Biochemist: The target is a PRC-barrel domain-containing protein from Bacillaceae.

Target sequence: MRTFSLLKGLPVYSHDGKQLGNVVDLLVQEDGKVASIVVEGKRLFQRDTFIPIESVLSFDNDGITISSSTTKYSTRQEKNTHYLNTHHSLAKKFVKSENGEVLGILEDVFFQEELGTIEGYKITDGFFSDISDGKKVIKSNDFTVNKDTIIFKAKRK

Starting minibinder: NEPTPAEKARALQDAYDEVRRLLDAGQATRQALMNVYEEGIRRSQDSFAVYDAFERAFRDYRQ

Predicted starting complex, target first:
């Protein structure tokens, strides 16, 4: 099982083996696609950088390797993306169905073998259920988001 | 329109206080807690901070 929680903090290497930094977040689109990996800056004044998901050659438990063909990394958040874990993040928001039913709180996301698309969402209802830990997995990929809520769509793209 | 640090701190304190009040009064129903959670996020715009406030409130109640 490959989750963002296991990915966070992993080193990011260029193709030539130089460590560029460490994973701090992902930017995701509302169709469940991963747009980029957010890599922390090493210095006080260095901005985080966004590495397009297309630049990832491989990832495993030891780190992420990116293509040397990528010559520039953005310091600007791509339009129509959401941070998963930082900066008004999706994590810890309510997840609701289109009809307003509260499904729980977003805890983590799952990936298949590649980082390109979220396979599922791990949901907890721990504070709000009577006794149950309430952990659930939802495979919906489409959503909208506001300040306090993620709304999962019934349709897939 | 991001909240100021003072507005955020007030929102988080209000969330903590209301969860404690509900727990102490035996009124911490699912709907009551959900209402506090949503309001906390709406005011603070920081879901992790509200989650932490809830964790602290529940931990302190169980002491």
């Amino acid at each position: 099982m490959r989750t963002f929680s296991l990915l966070k903090g992993l080193p990011v290497y260029s193709h030539d083996g130089k460590q560029l930094g460490n994973v701090v977040d992902l930017l995701v689109q509302e169709d469940g696609k991963v747009a980029s990996i957010v890599v922390e800056g090493k210095r006080l004044f260095q901005r985080d950088t966004f590495i397009p998901i297309e630049s990832v050659l491989s990832f495993d438990n030891d780190g992420i390797t990116i293509s040397s063909s990528t010559t520039k990394y953005s310091t600007r958040q791509e339009k129509n993306t959401h941070y998963l874990n930082t900066h008004h993040s999706l994590a810890k928001k309510f997840v609701k169905s289109e009809n307003g039913e509260v499904l729980g709180i977003l805890e983590d996301v799952f990936f298949q073998e590649e980082l390109g698309t979220i396979e599922g969402y791990k949901i907890t209802d721990g504070f709000f259920s009577d006794i149950s830990d309430g952990k659930k997995v939802i495979k919906s990929n489409d959503f909208t988001v506001n300040k306090d809520t993620i709304i999962f769509k019934a349709k897939r793209k | 329109n991001e909240p100021t640090p003072a507005e955020k701190a007030r929102a988080l304190q209000d969330a903590y206080d209301e969860v404690r009040r509900l727990l102490d009064a035996g009124q911490a129903t699912r709907q009551a807690l959900m209402n506090v959670y949503e309001e906390g996020i709406r005011r603070s715009q920081d879901s992790f901070a509200v989650y932490d406030a809830f964790e602290r409130a529940f931990r302190d109640y169980r002491q």

Structural biologist: All structures and binding outcomes here are computed predictions, not measurements.

Biochemist: What do the binder mutations Arg30→Val, Met34→Leu and Ser47→Tyr do?

Structural biologist: Predicted affinity decreases. In helix 2, Arg30 originally forms a salt bridge with target Asp125, and Met34 lies against a hydrophobic patch. In helix 3, Ser47 hydrogen-bonds to the target's Ala91 backbone. Valine cannot keep that bridge, but the mutant has no reliable pose, so the cause stays open.

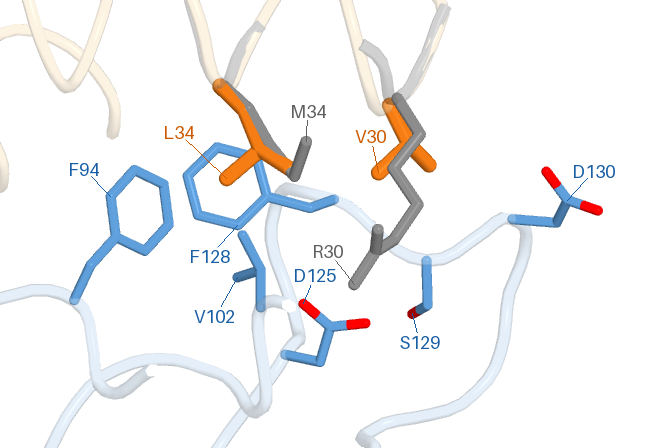
Arg30→Val and Met34→Leu overlaid on the earlier pose near target Phe94, Asp125 and Phe128, with old side chains gray, new ones orange and target residues blue. Throughout, dashed lines are the polar contacts of just the one model drawn; the text counts only contacts that most of the models share.

Biochemist: And Met34→Ile alone?

Structural biologist: It comes out ahead in the prediction and becomes the running best. Like methionine, isoleucine touches target Phe94, Val102 and Phe128, and its stiffer, branched side chain may fit this patch with less loss of flexibility. Binder Ser47 also gains a hydrogen bond to target Ser89.

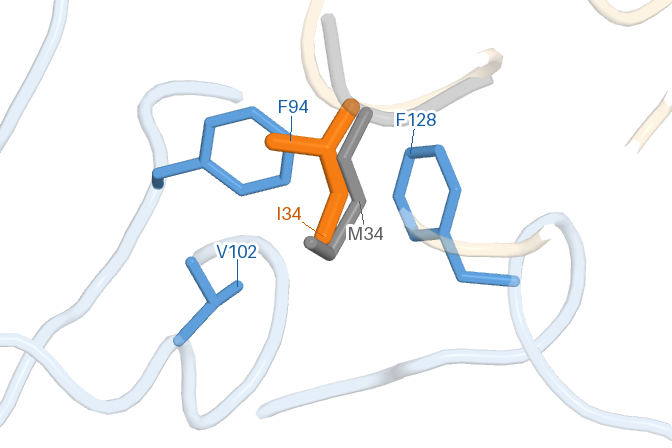
Met34→Ile beside target Phe94, Val102 and Phe128.

Biochemist: What about Tyr51→Leu in helix 3?

Structural biologist: It is predicted to bind more weakly than the running best. Tyrosine rests against target Lys92, Ile105 and Phe127. Leucine probably cannot span that surface as the ring does, though its placement is uncertain.

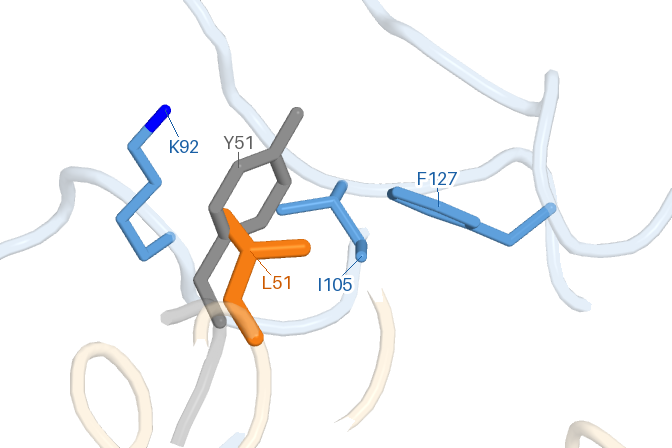
Tyr51→Leu beside target Lys92, Ile105 and Phe127.

Biochemist: How do Tyr37→His, Phe54→Tyr and Glu55→Gln fare together?

Structural biologist: Predicted affinity decreases sharply. Tyr37, in helix 2, hydrogen-bonds to the target's Lys92 backbone and meets its Phe94, Ile105 and Phe128. Binder Phe54 and Glu55 touch target Phe127 from helix 3. More polar rings may suit this greasy surface poorly, but no dependable pose emerges to show it.

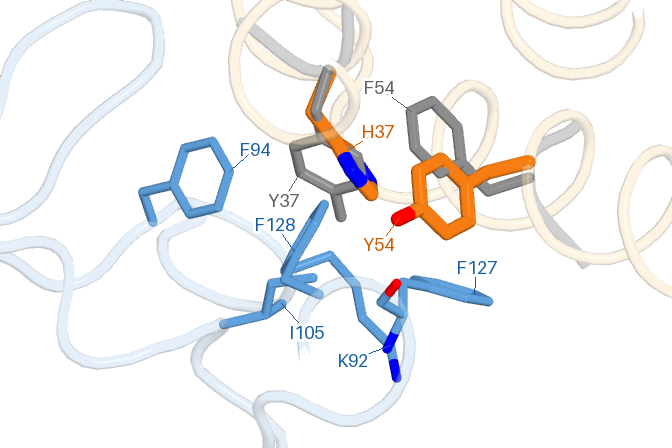
Tyr37→His and Phe54→Tyr overlaid on the earlier pose near target Lys92, Phe127 and Phe128.

Biochemist: And Leu33→Phe, Ile41→Lys and Phe58→Val?

Structural biologist: This mutant is expected to be a much weaker binder. In helix 2, Leu33 contacts target Phe128 and Ile41 contacts target Asp148; in helix 3, Phe58 meets target Phe127. Lysine could in principle pair with the aspartate, while the size changes might spoil the aromatic packing. The model cannot place the mutant confidently.

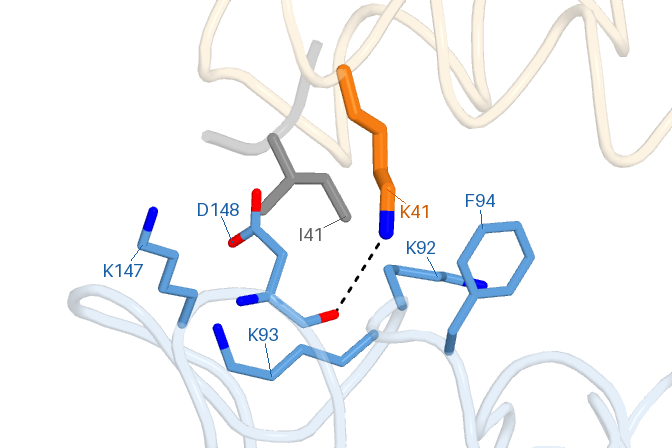
Ile41→Lys near target Phe94, Lys147 and Asp148.

Biochemist: What does Leu33→Glu do?

Structural biologist: It comes out far behind in the prediction. Its pose is unresolved, but a carboxylate where leucine covers target Phe128 would presumably be costly to bury.

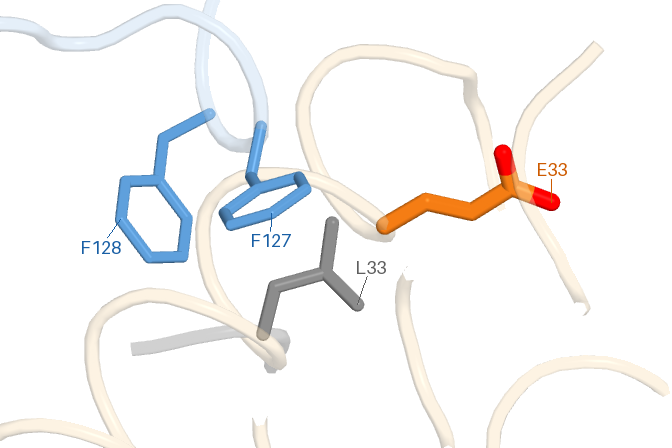
Leu33→Glu overlaid on the earlier pose near target Phe127 and Phe128.

Biochemist: How about Phe48→His in helix 3?

Structural biologist: Predicted affinity increases, and His48 joins Ile34 in the running best. Phenylalanine simply leans on target Asn85, Ala91 and Lys92. Histidine keeps the Lys92 contact and hydrogen-bonds to both the backbone and side chain of Asn85, suggesting that a polar ring better matches this polar spot.

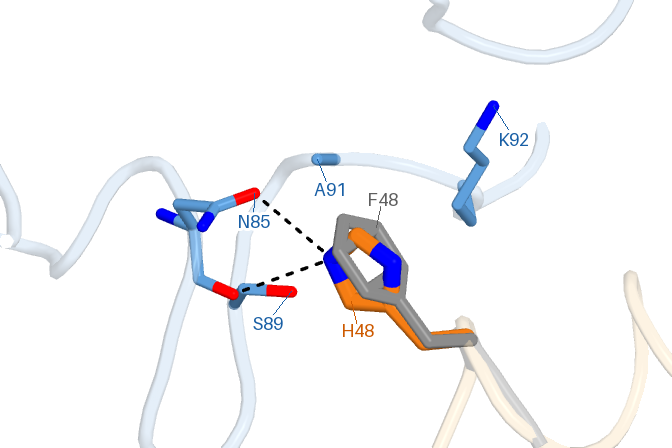
Phe48→His beside target Asn85, Ala91 and Lys92.

Biochemist: And Leu33→Ala?

Structural biologist: It is predicted to bind far more weakly. Alanine still touches target Phe128, but binder Arg30 loses its hydrogen bond to that residue's backbone. Taken with the glutamate mutant, this suggests that both leucine's size and its hydrophobicity matter.

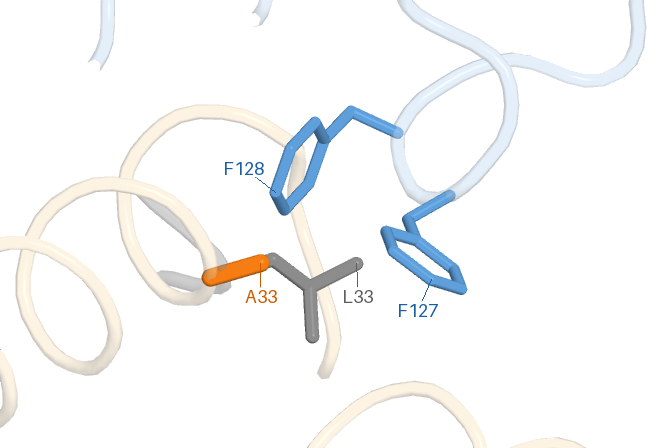
Leu33→Ala beside target Phe127 and Phe128.

Biochemist: What happens with Arg30→His, Ser47→Leu and Glu55→Tyr?

Structural biologist: There is a large decrease in predicted affinity. Histidine is probably too short to reproduce arginine's bonds to target Asp125 and the Val102 and Phe128 backbones. Leucine lacks serine's hydroxyl for target Ser89 and Ala91, and tyrosine adds bulk by target Phe127. Without a trustworthy pose, these remain possibilities.

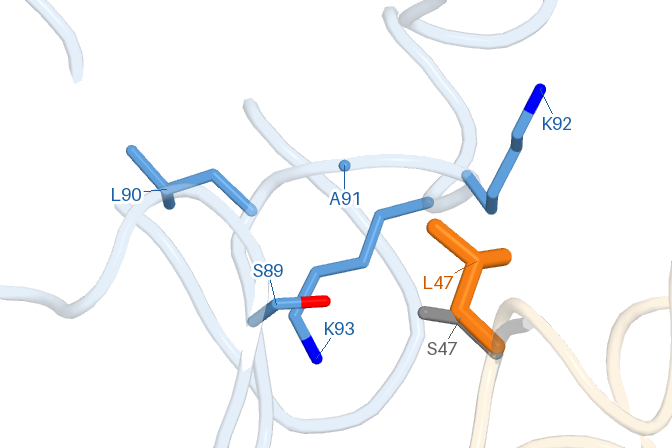
Ser47→Leu overlaid on the earlier pose near target Ser89, Ala91 and Lys92.

Biochemist: And Ile34→Val, Glu38→Leu and Tyr51→His?

Structural biologist: The prediction puts this mutant far behind. Val34 keeps target Phe94 but no longer reaches Val102 or Phe128. Leu38, in helix 2, gives up a salt bridge to target Lys96, while His51 keeps tyrosine's neighbors with a smaller ring. Thinner hydrophobic coverage may contribute, though the effects cannot be separated.

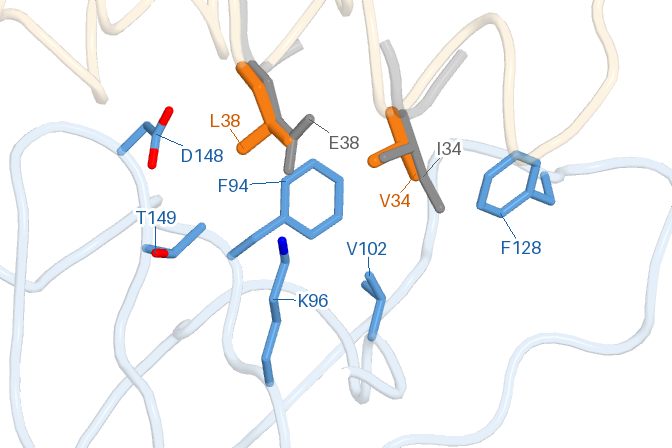
Glu38→Leu and Ile34→Val near target Phe94, Lys96, Val102 and Phe128.

Biochemist: What about Arg30→Ala with His48→Gln?

Structural biologist: A much weaker binder is expected. Ala30 only grazes the target, without arginine's backbone hydrogen bonds or its bridge to target Asp125. Gln48 stays against target Lys92 but loses the bonds to Asn85. Either loss could matter.

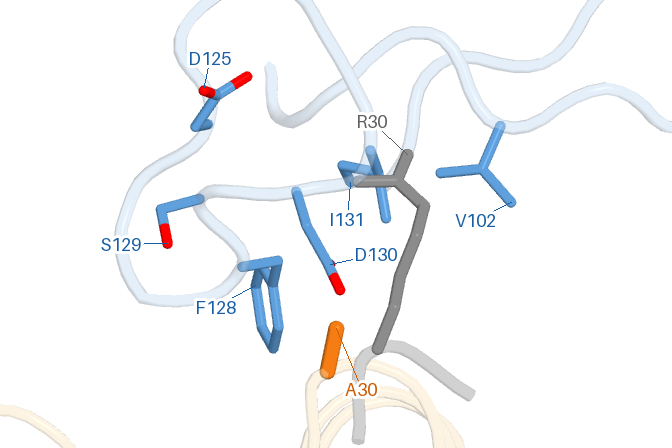
Arg30→Ala near target Asp125, Phe128, Asp130 and Ile131.

Biochemist: How do Glu2→His, Glu38→Arg and Glu55→Lys fare?

Structural biologist: Predicted affinity decreases steeply. Position 2, in the binder's opening loop, loses its hydrogen bond to target His88. Arg38 pairs with target Asp148 but sits near the like-charged Lys96, and Lys55 retains the contact with target Phe127. Binder Ser47 and His48 also lose bonds to target Ser89 and Asn85, so the disturbance may be widespread.

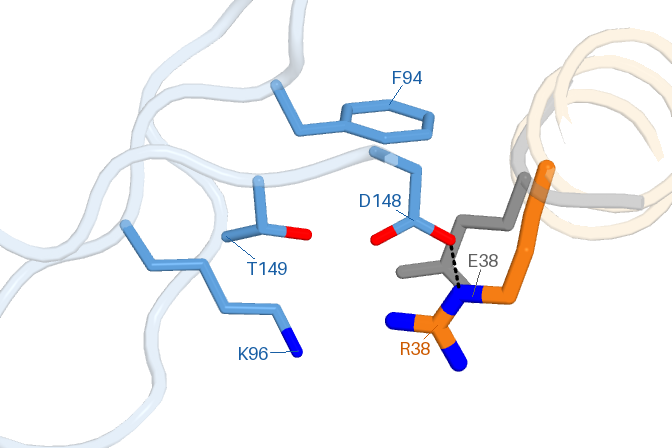
Glu38→Arg near target Phe94, Lys96 and Asp148.

Biochemist: And Ser47→Ala?

Structural biologist: Predicted affinity is essentially unchanged, and the running best keeps serine. Alanine still touches target Lys92 but drops the hydrogen bonds to Ser89 and Ala91, so these apparently add little net benefit. Binder Glu38 and Ile41 also lose contact with target Asp148, perhaps easing repulsion between the acids in compensation.

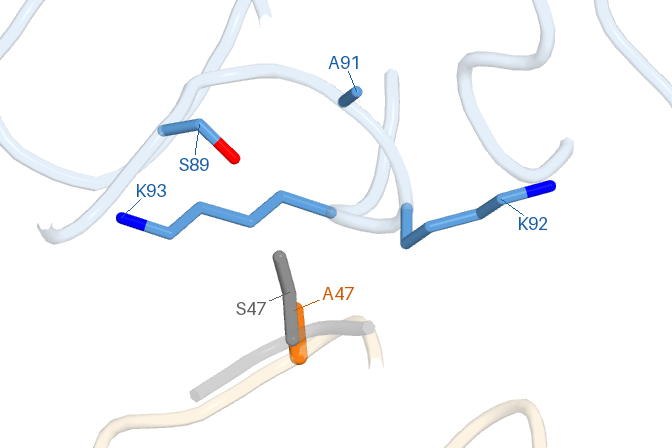
Ser47→Ala beside target Ser89, Ala91 and Lys92.

Biochemist: What do Glu38→Gln and Gln45→Glu do?

Structural biologist: This mutant is predicted to bind more tightly, and both mutations enter the running best. Gln38 gives up the bridge to target Lys96, but removes a negative charge near Asp148 and hydrogen-bonds to Thr149. In the binder's loop, Glu45 trades a hydrogen bond to target His88 for a salt bridge with Lys147. Together they seem to place the charge more favorably.

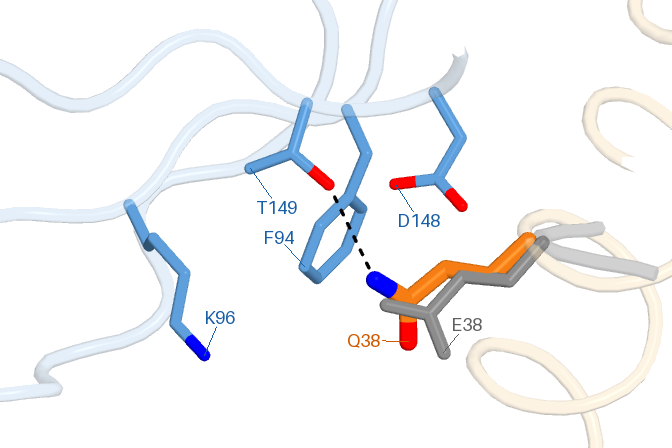
Glu38→Gln near target Lys96, Asp148 and Thr149.

Biochemist: How about Ile41→Trp?

Structural biologist: It falls far behind in the prediction. Tryptophan reaches target Lys93 as well as Asp148, but binder Gln38 loses its bond to target Thr149, and binder Arg42 and Glu45 lose their bridges to target Asp148 and Lys147. The bulky ring may push these partners apart.

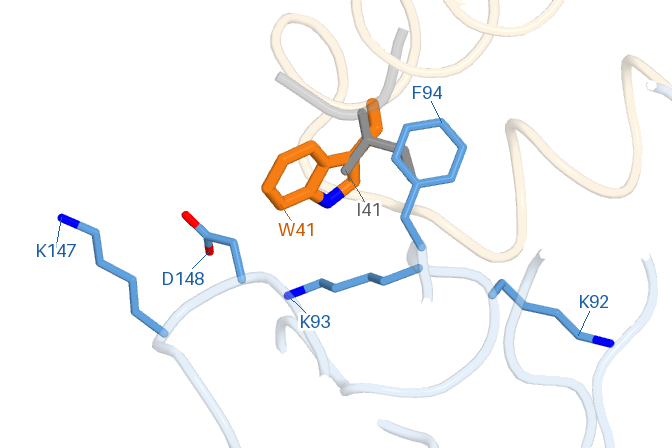
Ile41→Trp near target Lys93, Lys147 and Asp148.

Biochemist: And Ile34→Met with Tyr37→Asn?

Structural biologist: Much weaker binding is predicted. Methionine undoes an earlier gain, and asparagine is probably too small both to reach the target's Lys92 backbone and to cover Ile105 and Phe128 as tyrosine does. The new contacts cannot be assigned reliably.

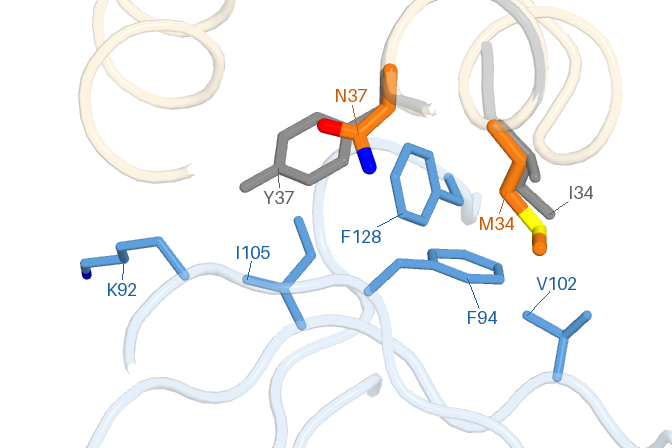
Tyr37→Asn and Ile34→Met overlaid on the earlier pose near target Lys92, Ile105 and Phe128.

Biochemist: What about Tyr37→Arg, Tyr51→Phe and Phe54→Val?

Structural biologist: Predicted affinity decreases greatly. Arginine would bring charge toward target Ile105 and Phe128, position 51 loses its hydroxyl, and valine offers target Phe127 less surface. With no settled pose and simultaneous mutations, none can be singled out.

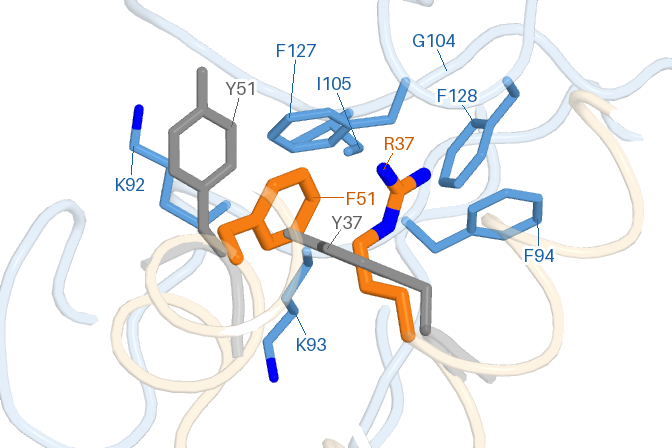
Tyr51→Phe and Tyr37→Arg overlaid on the earlier pose near target Lys92, Ile105 and Phe127.

Biochemist: And Ile41→Leu, Arg42→Gln and Phe58→His?

Structural biologist: This is expected to be a stronger binder and becomes the running best. Leu41 touches target Phe94 as well as Asp148, and binder Tyr37 regains its own Phe94 contact. In helix 2, Gln42 replaces a salt bridge to target Asp148 with a hydrogen bond, while His58 stays against target Phe127. Closer packing around Phe94 may help, but the gain belongs to the set.

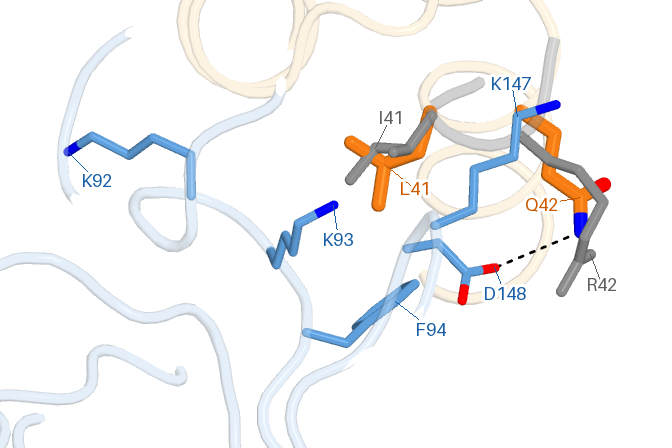
Ile41→Leu and Arg42→Gln near target Phe94, Lys147 and Asp148.

Biochemist: What does Ala25→Ser do?

Structural biologist: It comes out about level in the prediction, so alanine stays. Neither residue makes lasting contact with the target from this helix 1 position.

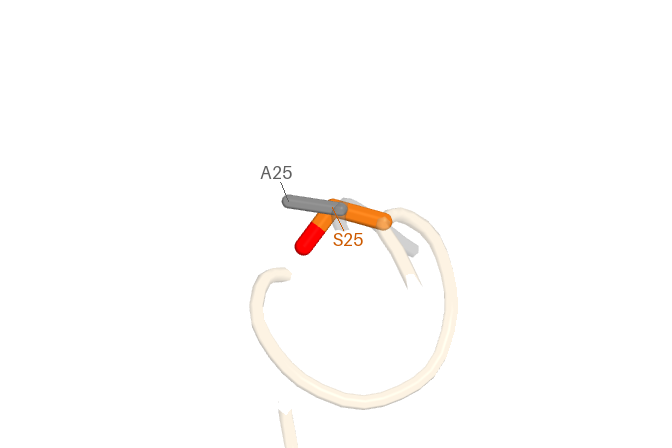
Ala25→Ser, with no target residue close enough to draw.

Biochemist: Which design is best overall?

Structural biologist: The one carrying Met34→Ile, Glu38→Gln, Ile41→Leu, Arg42→Gln, Gln45→Glu, Phe48→His and Phe58→His. It is predicted to bind far more tightly than the starting design.

Final sequence: NEPTPAEKARALQDAYDEVRRLLDAGQATRQALINVYQEGLQRSEDSHAVYDAFERAHRDYRQ

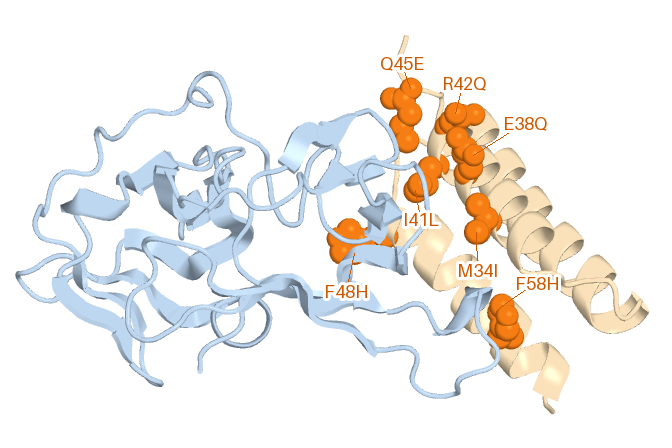
The final complex, with the target pale blue, the binder pale orange and side chains that differ from the start as orange spheres.

Biochemist: So what does this target want from a binder?

Structural biologist: The predictions favor well-fitted hydrophobic cover for target Phe94, Val102, Ile105, Phe127 and Phe128. On the binder, that means leucine at 33, isoleucine at 34 and tyrosine at 51, each supported by single mutations. Aromatic Tyr37 and Phe54 also appear important, though they change only in combinations.

Around that core, they favor matched polar partners: Arg30 for target Asp125 and the nearby backbone, His48 for target Asn85, Glu45 for target Lys147, and neutral Gln38, Leu41 and Gln42 around target Asp148. Of these, only the benefit of His48 is isolated. Binder position 47 accepts small residues, either serine or alanine.

They disfavor charging or shrinking binder Leu33, swapping Tyr51 for leucine and putting tryptophan at 41. Every combination that replaces Arg30 or Tyr37, or enlarges Ser47, also comes out behind in the prediction.